Client: The target is a phage tail protein from Gammaproteobacteria: MTRGTDLTADIKANLELINPAAGYYTDLKGVFELRAAKDNQPMPFALLAWQDDATEKRGLRDAQRLRSYAVQGVFPSEAALADLEKFHFDVLRALGYGARVFGRPINAVIVGDSAEIEPAIDGSTKTTITITLEARYTEAYA

My starting minibinder is: MTLAEEANAAAQRTHDSVRANNYSSEERRRRFSIVFRLRYKAHLYEKGELSARAVRRFMAETS

In silico complex, binder last:
């Protein structure tokens, strides 16, 4: 297993812990890659994708890498803003601020995050929040 | 070319712009958000869950 593969698995596992019984606000119904969610998937659910991975610093046998992930919460069109804000909080807690307390250690540093909310629009019954994360990690090649 | 293919191509062009330019971390994240949302809207369109109008409007707004 590569460190990059482990990073993605740990991110997904920590997101899958987001539920009220584990001390989170959001009753998250599942975490899926873009095309893996079922047509009738109960909401809210999250989509996870890595977007990009680039060498930041090259070593002799390793590299420091900067990887971008997107985490999108998918909510009903009528979802309250507060619910989207709570999901945003839960994701950041699960993946960075408090991961060691409320989840599994993630072998990376979250060095940047941003969020955008999209209300439901023409032909959509879904409200979404897209959280973009930048993770710095070291990969060993020899 | 289908509308889903057009949206995915727009996503790819946005992704390529991040690699071709020296954007700030904030600009990189903003563009990666657009990339993800374009691909998701293309997927919803293919499933019949998002209108062509909504896809085209988003593409225009983010071009």
């Amino acid at each position: 297993m590569t460190r990059g593969t482990d990073l993605t698995a740990d991110i997904k596992a920590n997101l899958e812990l987001i539920n009220p019984a584990a001390g989170y606000y959001t009753d998250l119904k599942g975490v899926f890659e873009l095309r893996a969610a079922k047509d009738n998937q109960p909401m809210p659910f999250a989509l996870l994708a890595w977007q990009d991975d680039a060498t930041e610093k090259r070593g002799l046998r390793d590299a420091q890498r900067l990887r971008s992930y997107a985490v999108q919460g998918v909510f009903p069109s009528e979802a309250a803003l507060a619910d989207l804000e709570k999901f945003h909080f839960d994701v950041l807690r699960a993946l960075g601020y408090g991961a060691r307390v409320f989840g599994r250690p993630i072998n990376a540093v979250i060095v940047g995050d941003s969020a955008e909310i999209e209300p439901a629009i023409d032909g959509s019954t879904k409200t979404t929040i897209t959280i973009t994360l930048e993770a710095r990690y070291t990969e060993a090649y020899a | 070319m289908t509308l889903a293919e057009e949206a995915n191509a727009a996503a790819q062009r946005t992704h390529d712009s991040v690699r071709a330019n020296n954007y700030s971390s904030e600009e990189r994240r903003r563009r990666f958000s657009i990339v993800f949302r374009l691909r998701y809207k293309a997927h919803l369109y293919e499933k019949g869950e998002l209108s062509a109008r909504a896809v085209r409007r988003f593409m225009a707004e983010t071009s």

Consultant: Every structure and binding outcome discussed here is a computed prediction, not a measurement.

Client: Up, down or flat: how does R29D with R53K affect binding?

Consultant: Sharply down, by prediction. In the parent, the best design so far, R29 on helix 2 lies across the target's G112, D113, S114, T132 and E134, forming a salt bridge with E134. R53 on helix 3 pairs with target D122. The variant has no reliable placement. Aspartate may be repelled by that acidic patch, while lysine preserves the charge at 53, but the two effects aren't separated.

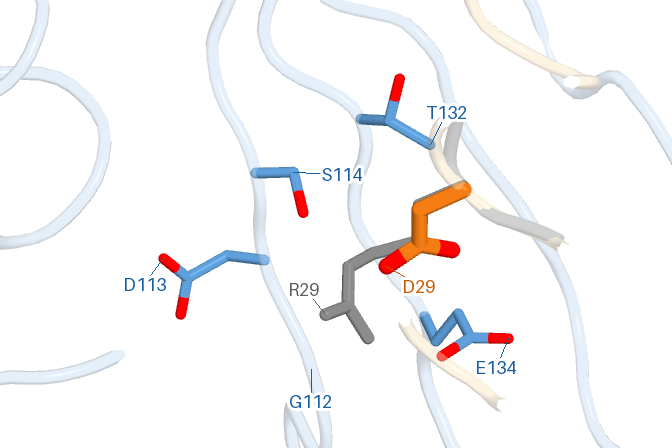
R29D is overlaid on the parent's pose near target D113, S114 and E134, with the old side chain gray, the new one orange and target residues blue. Here and below, any dashes link polar atoms that lie close in one sampled model; only those that persist from model to model count as bonds in the text.

Client: Does H15N make it bind the target better?

Consultant: No, predicted binding is far worse. H15 on helix 1 hydrogen-bonds to target D52, whereas asparagine only grazes Q51 and D52, perhaps because it is shorter. Contacts shift elsewhere too: the binder's F36 gains target W50 but loses L34 and L47.

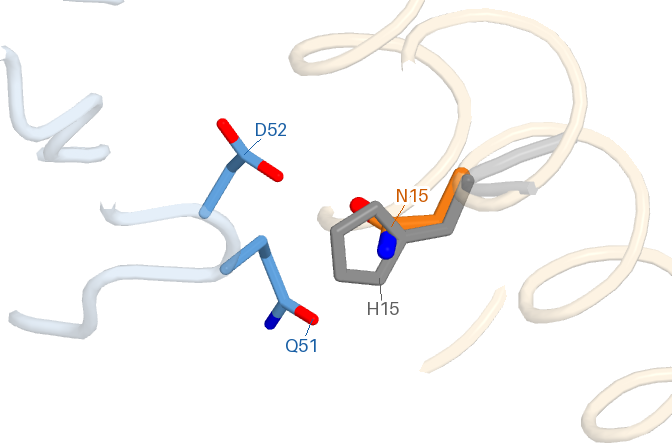
H15N is shown beside target Q51 and D52.

Client: Give me a call on S51T with A54G: keep, cut or indifferent?

Consultant: Cut; modelled binding worsens. Binder S51, in the loop before helix 3, hydrogen-bonds to the backbone of target D122. Threonine keeps that bond and adds contact, but glycine at 54 nearly loses alanine's contact with D122. Glycine may also loosen helix 3, though neither mutation is tested alone.

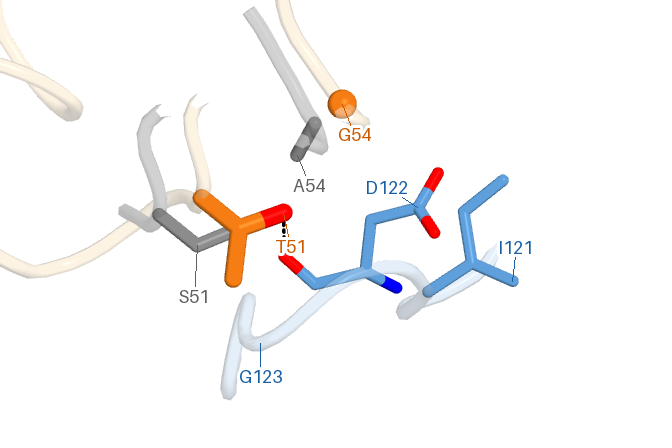
S51T and A54G are shown with target I121, D122 and G123.

Client: Suppose I introduce F36H. What happens to binding?

Consultant: It is predicted to weaken. F36, midway along helix 2, nestles among the target's L34, L47, A49, A70 and Q72. Histidine keeps A49 and A70 but trades the others for W50 and Q51, and binder F32 loses its hold on Q51. In this parent, the more polar ring seems to give up leucine contacts without adequate compensation.

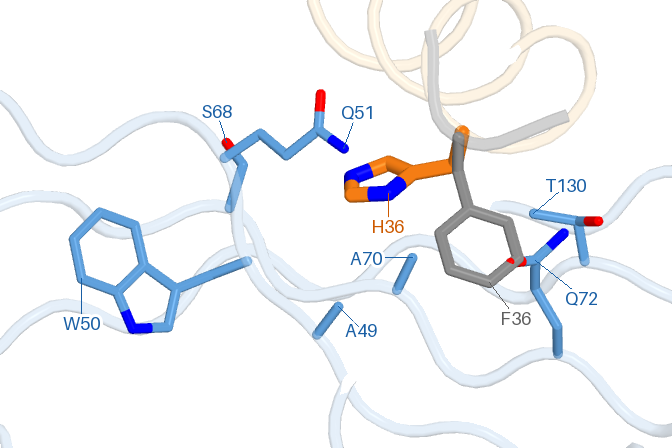
F36H is shown among target A49, W50, Q51, A70 and Q72.

Client: Would L50Q help or hurt the interaction?

Consultant: Hurt, and badly, in the prediction. The binder's loop residue L50 rests against target S124, and with glutamine no dependable complex emerges. That one contact hardly explains so large a drop; leucine may also support the loop's shape.

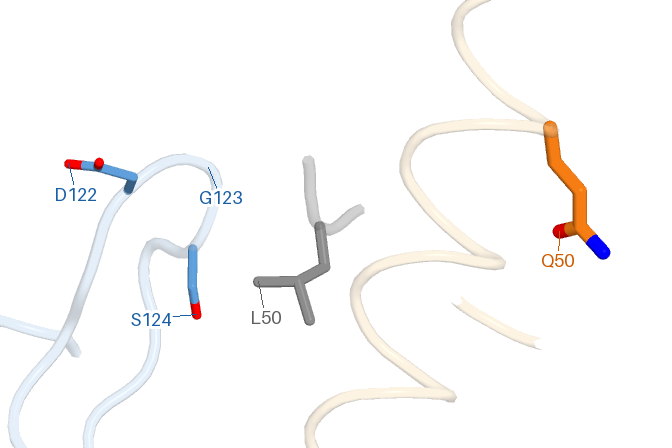
L50Q is overlaid on the parent's pose beside target D122, G123 and S124.

Client: Is S25Q up, down or flat?

Consultant: Far down, as computed. S25, early in helix 2, just brushes target E134. Glutamine also reaches V111 and R136, but only faintly, while binder R29, F32 and F36 each lose a contact. The larger side chain may nudge the helix out of position.

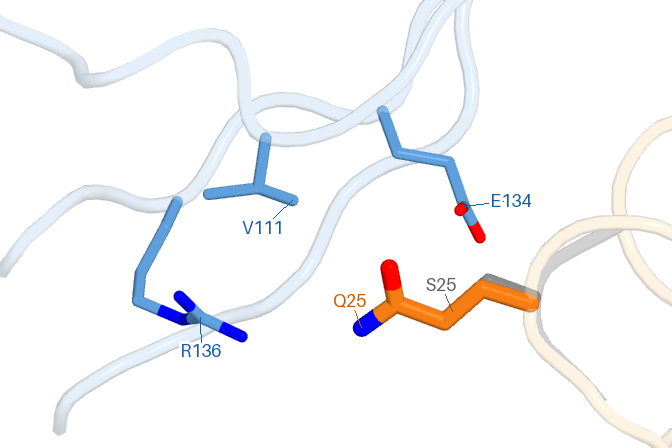
S25Q is shown near target V111, E134 and R136.

Client: Quick question: does R37Q with K41I improve binding?

Consultant: No, it is expected to bind much worse. On helix 2, R37 forms salt bridges with target E116 and E118, and K41 also pairs with E118. The variant cannot be placed with any certainty. Removing both positive charges probably leaves those glutamates poorly matched, though I can't divide the blame.

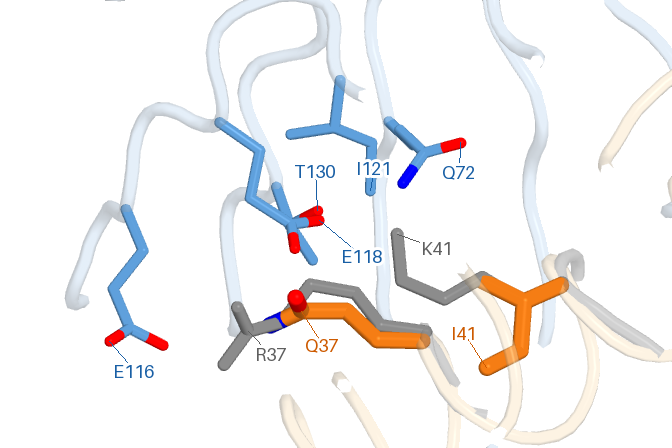
R37Q and K41I are overlaid on the parent's pose near target E116, E118 and T130.

Client: Keep, cut or indifferent on R19V?

Consultant: Cut; predicted binding falls steeply. R19 on helix 1 makes a salt bridge with target D52, and the valine variant finds no convincing position on the target. A short, uncharged side chain presumably cannot replace that pairing.

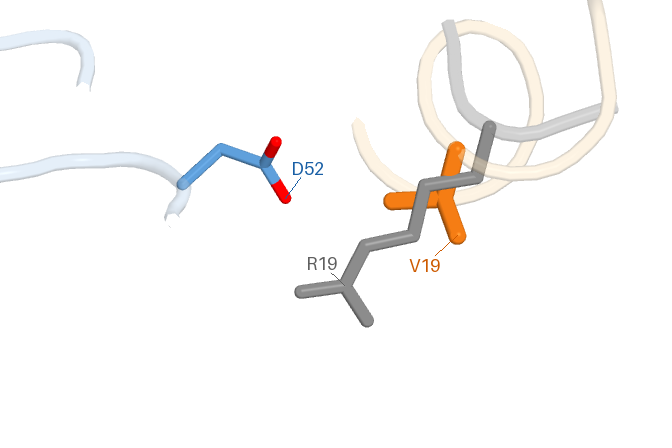
R19V is shown with target D52.

Client: What would happen with K47T?

Consultant: Binding would weaken greatly, according to the model. K47, at the end of helix 2, pairs with target D39, which threonine scarcely reaches. The neighboring bridge from binder E46 to target R35 disappears too, suggesting that lysine helps secure this whole end of the helix.

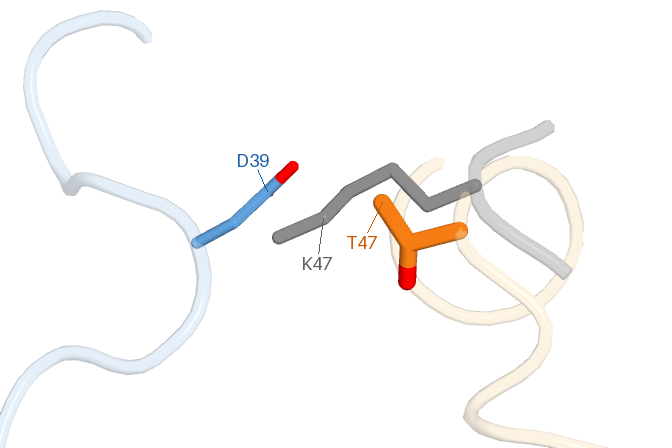
K47T is shown with target D39.

Client: Does R19Y help or hurt?

Consultant: It hurts predicted binding severely. The salt bridge to target D52 is again removed, and the binder's placement becomes uncertain. Tyrosine is large and can hydrogen-bond, yet fares poorly like valine, which points to charge as the likely requirement.

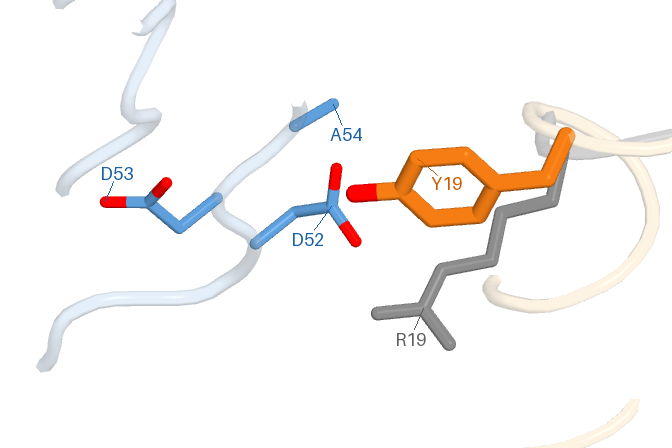
R19Y is overlaid on the parent's pose near target D52, D53 and A54.

Client: Up, down or flat for E49L?

Consultant: Steeply down, the prediction says. The binder's loop residue E49 sits near a like charge, target D39, but also makes a salt bridge with target K126. Leucine removes both interactions and yields no trustworthy arrangement. The attraction may be worth more than the repulsion costs.

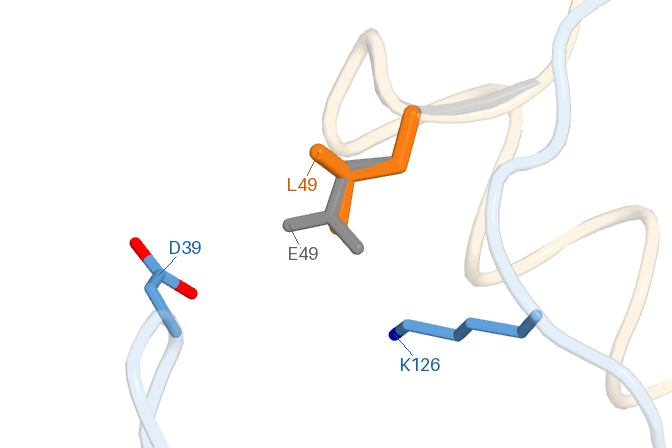
E49L is overlaid on the parent's pose with target D39 and K126.

Client: Does K41N with S51Y bind better?

Consultant: No, modelled binding is much worse, with no well-defined complex. Asparagine cannot reproduce K41's salt bridge to target E118, and tyrosine puts a bulky ring where S51 bonds to the backbone of target D122. Either could be responsible.

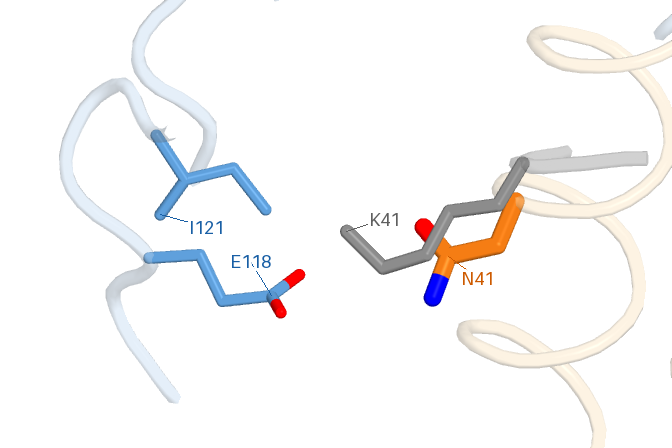
K41N is overlaid on the parent's pose near target E118 and I121.

Client: What's your call on R29Q with E46Q?

Consultant: Cut; computed binding worsens. Of the five target residues R29 covers, glutamine retains only D113. Farther along helix 2, Q46 loses the salt bridge to target R35 and makes no lasting contact. Lost coverage and lost charge pairing are both plausible causes.

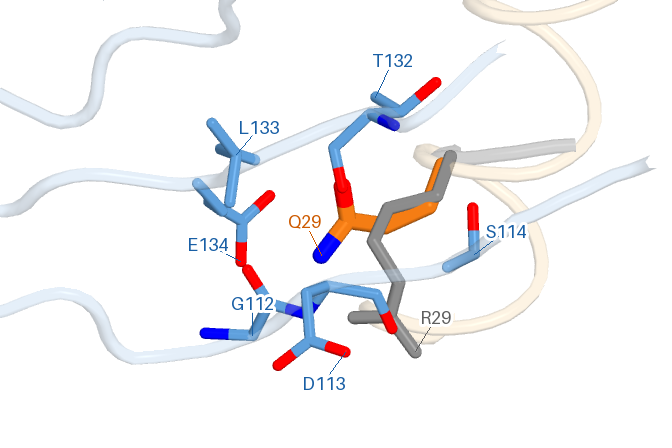
R29Q is shown against target G112, D113, S114, T132 and E134.

Client: Suppose I combine R19Y with R39Y. What then?

Consultant: Expect far weaker binding, with the binder's position unresolved. R19's bridge to target D52 is removed, while binder R39 on helix 2 has only a glancing contact with target L34 to lose. R19Y already does this badly alone, so we learn little about R39Y beyond its failure to compensate.

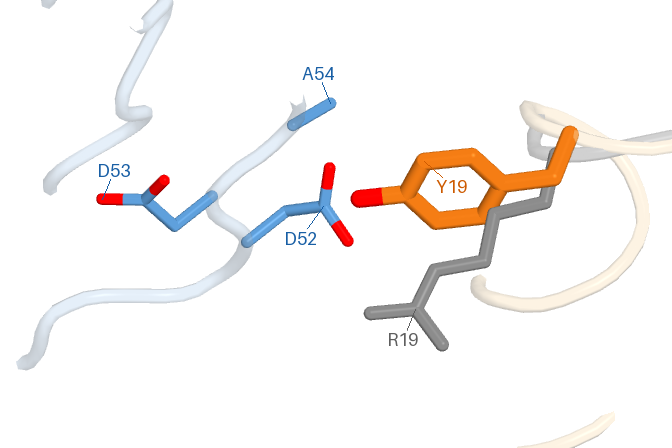
R19Y is overlaid on the parent's pose beside target D52, D53 and A54.

Client: Would F36D with R53F help or hurt?

Consultant: Hurt considerably, by prediction, leaving no credible binding geometry. Aspartate brings a charge to the largely nonpolar target patch around L47, A49 and A70 that F36 occupies. Phenylalanine at 53 forfeits the salt bridge to target D122. Both look unfavorable, but neither is isolated.

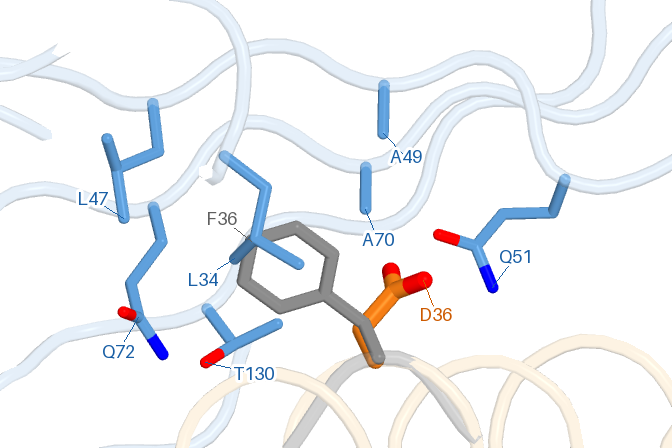
F36D is overlaid on the parent's pose among target L34, L47, A49, A70 and Q72.

Client: And S17D with R29M: up, down or flat?

Consultant: Up; predicted binding improves, and this candidate becomes the parent. Position 17 on helix 1 makes no lasting target contact as either serine or aspartate. M29 gives up arginine's salt bridge to target E134 and hydrogen bond to S114, yet covers the same five residues and adds a backbone hydrogen bond with T132. Since the glutamine candidate loses most of that coverage, a long side chain lying across the strands may matter more than charge. Still, S17D could contribute indirectly, so the credit belongs to the pair.

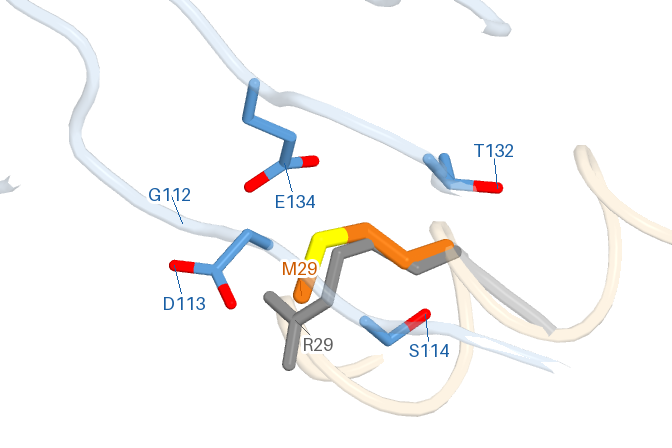
R29M is shown against target G112, D113, S114, T132 and E134.

Client: Does adding E46M and E49V make that parent bind better?

Consultant: No, it is modelled to bind worse. The salt bridges from E46 to target R35 and from E49 to target K126 vanish, and neither replacement keeps a stable contact. Binder F58 gains contact with target E118, evidently not enough. As with the earlier changes at these positions, the target's basic residues seem to favor acidic partners.

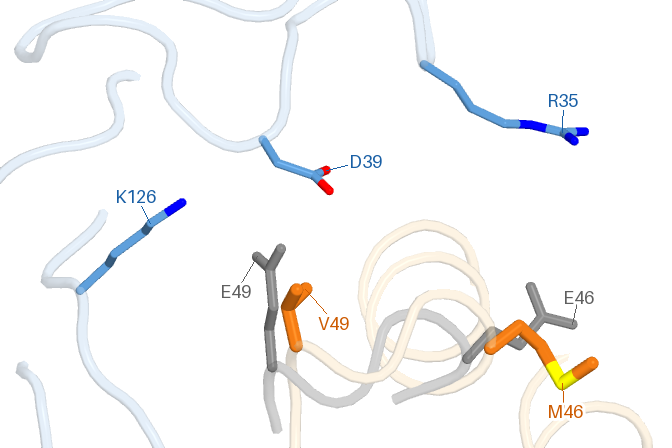
E46M and E49V are shown near target R35, D39 and K126.

Client: Keep, cut or indifferent on F36H in this parent?

Consultant: Keep; predicted binding improves. Histidine gives up phenylalanine's contacts with target L34, L47 and A49, but stays against A70 and Q72 and now hydrogen-bonds to Q72. Binder H43 also picks up target L34. The same mutation hurts in the starting design, where histidine sits toward W50 and Q51 and lacks that bond. S17D and R29M apparently provide a setting in which the polar ring finds a partner, though the contacts don't show how.

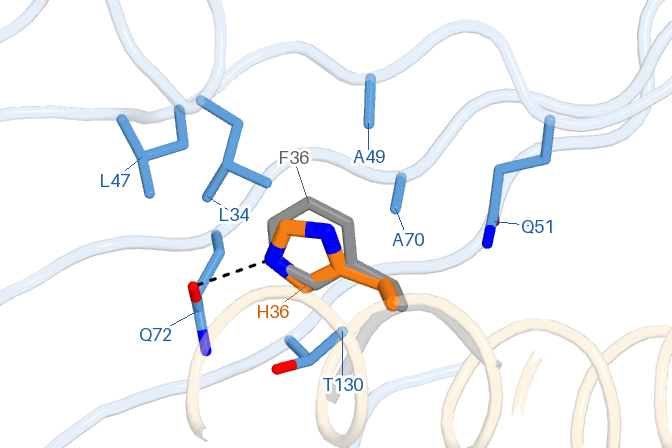
F36H is shown among target L34, L47, A49, A70 and Q72.

Client: Which design is best overall?

Consultant: That candidate, carrying S17D, R29M and F36H. It has a confidently modelled interface and is predicted to bind far better than the starting design: MTLAEEANAAAQRTHDDVRANNYSSEERMRRFSIVHRLRYKAHLYEKGELSARAVRRFMAETS

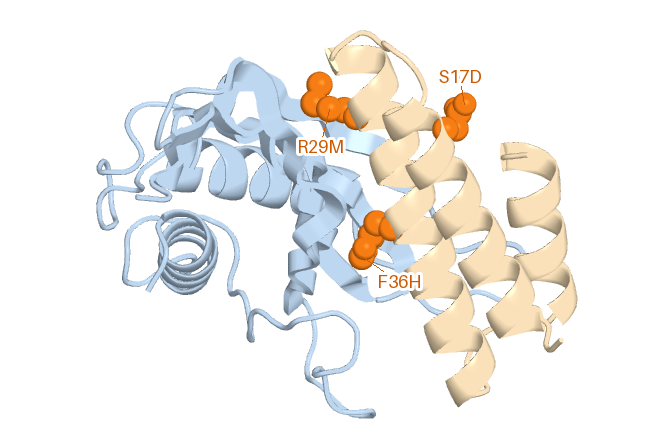
The whole final complex is shown with the target pale blue, the binder pale orange and the side chains that differ from the start as orange spheres.

Client: So what does this target want from a binder?

Consultant: The predictions favor helix 2 lying across the target's strands. Position 29 suits a long side chain covering G112 to S114, T132 and E134, with methionine, accompanied by D17, doing best. Rings at binder 32, 36 and 40 fill out the center: F32 against target Q51 and D52, Y40 against L34, L47 and Q72, and histidine at 36 when it can bond to Q72.

Around that center, they favor matched charges. Binder R19, supported by H15, meets target D52; R37 and K41 meet the E116 and E118 patch; K47 meets D39; and R53 and R57 meet D122. Binder E46 and E49 answer the target's R35 and K126. The evidence is most direct for 15, 19, 47 and 49, each changed alone. Keeping serine at 25 and leucine at 50 is also favored.

The predictions argue against swapping those charged partners for neutral residues and, less certainly, against aspartate at 29 or 36 and glycine at 54. They also caution against assuming that a mutation behaves the same way in every parent.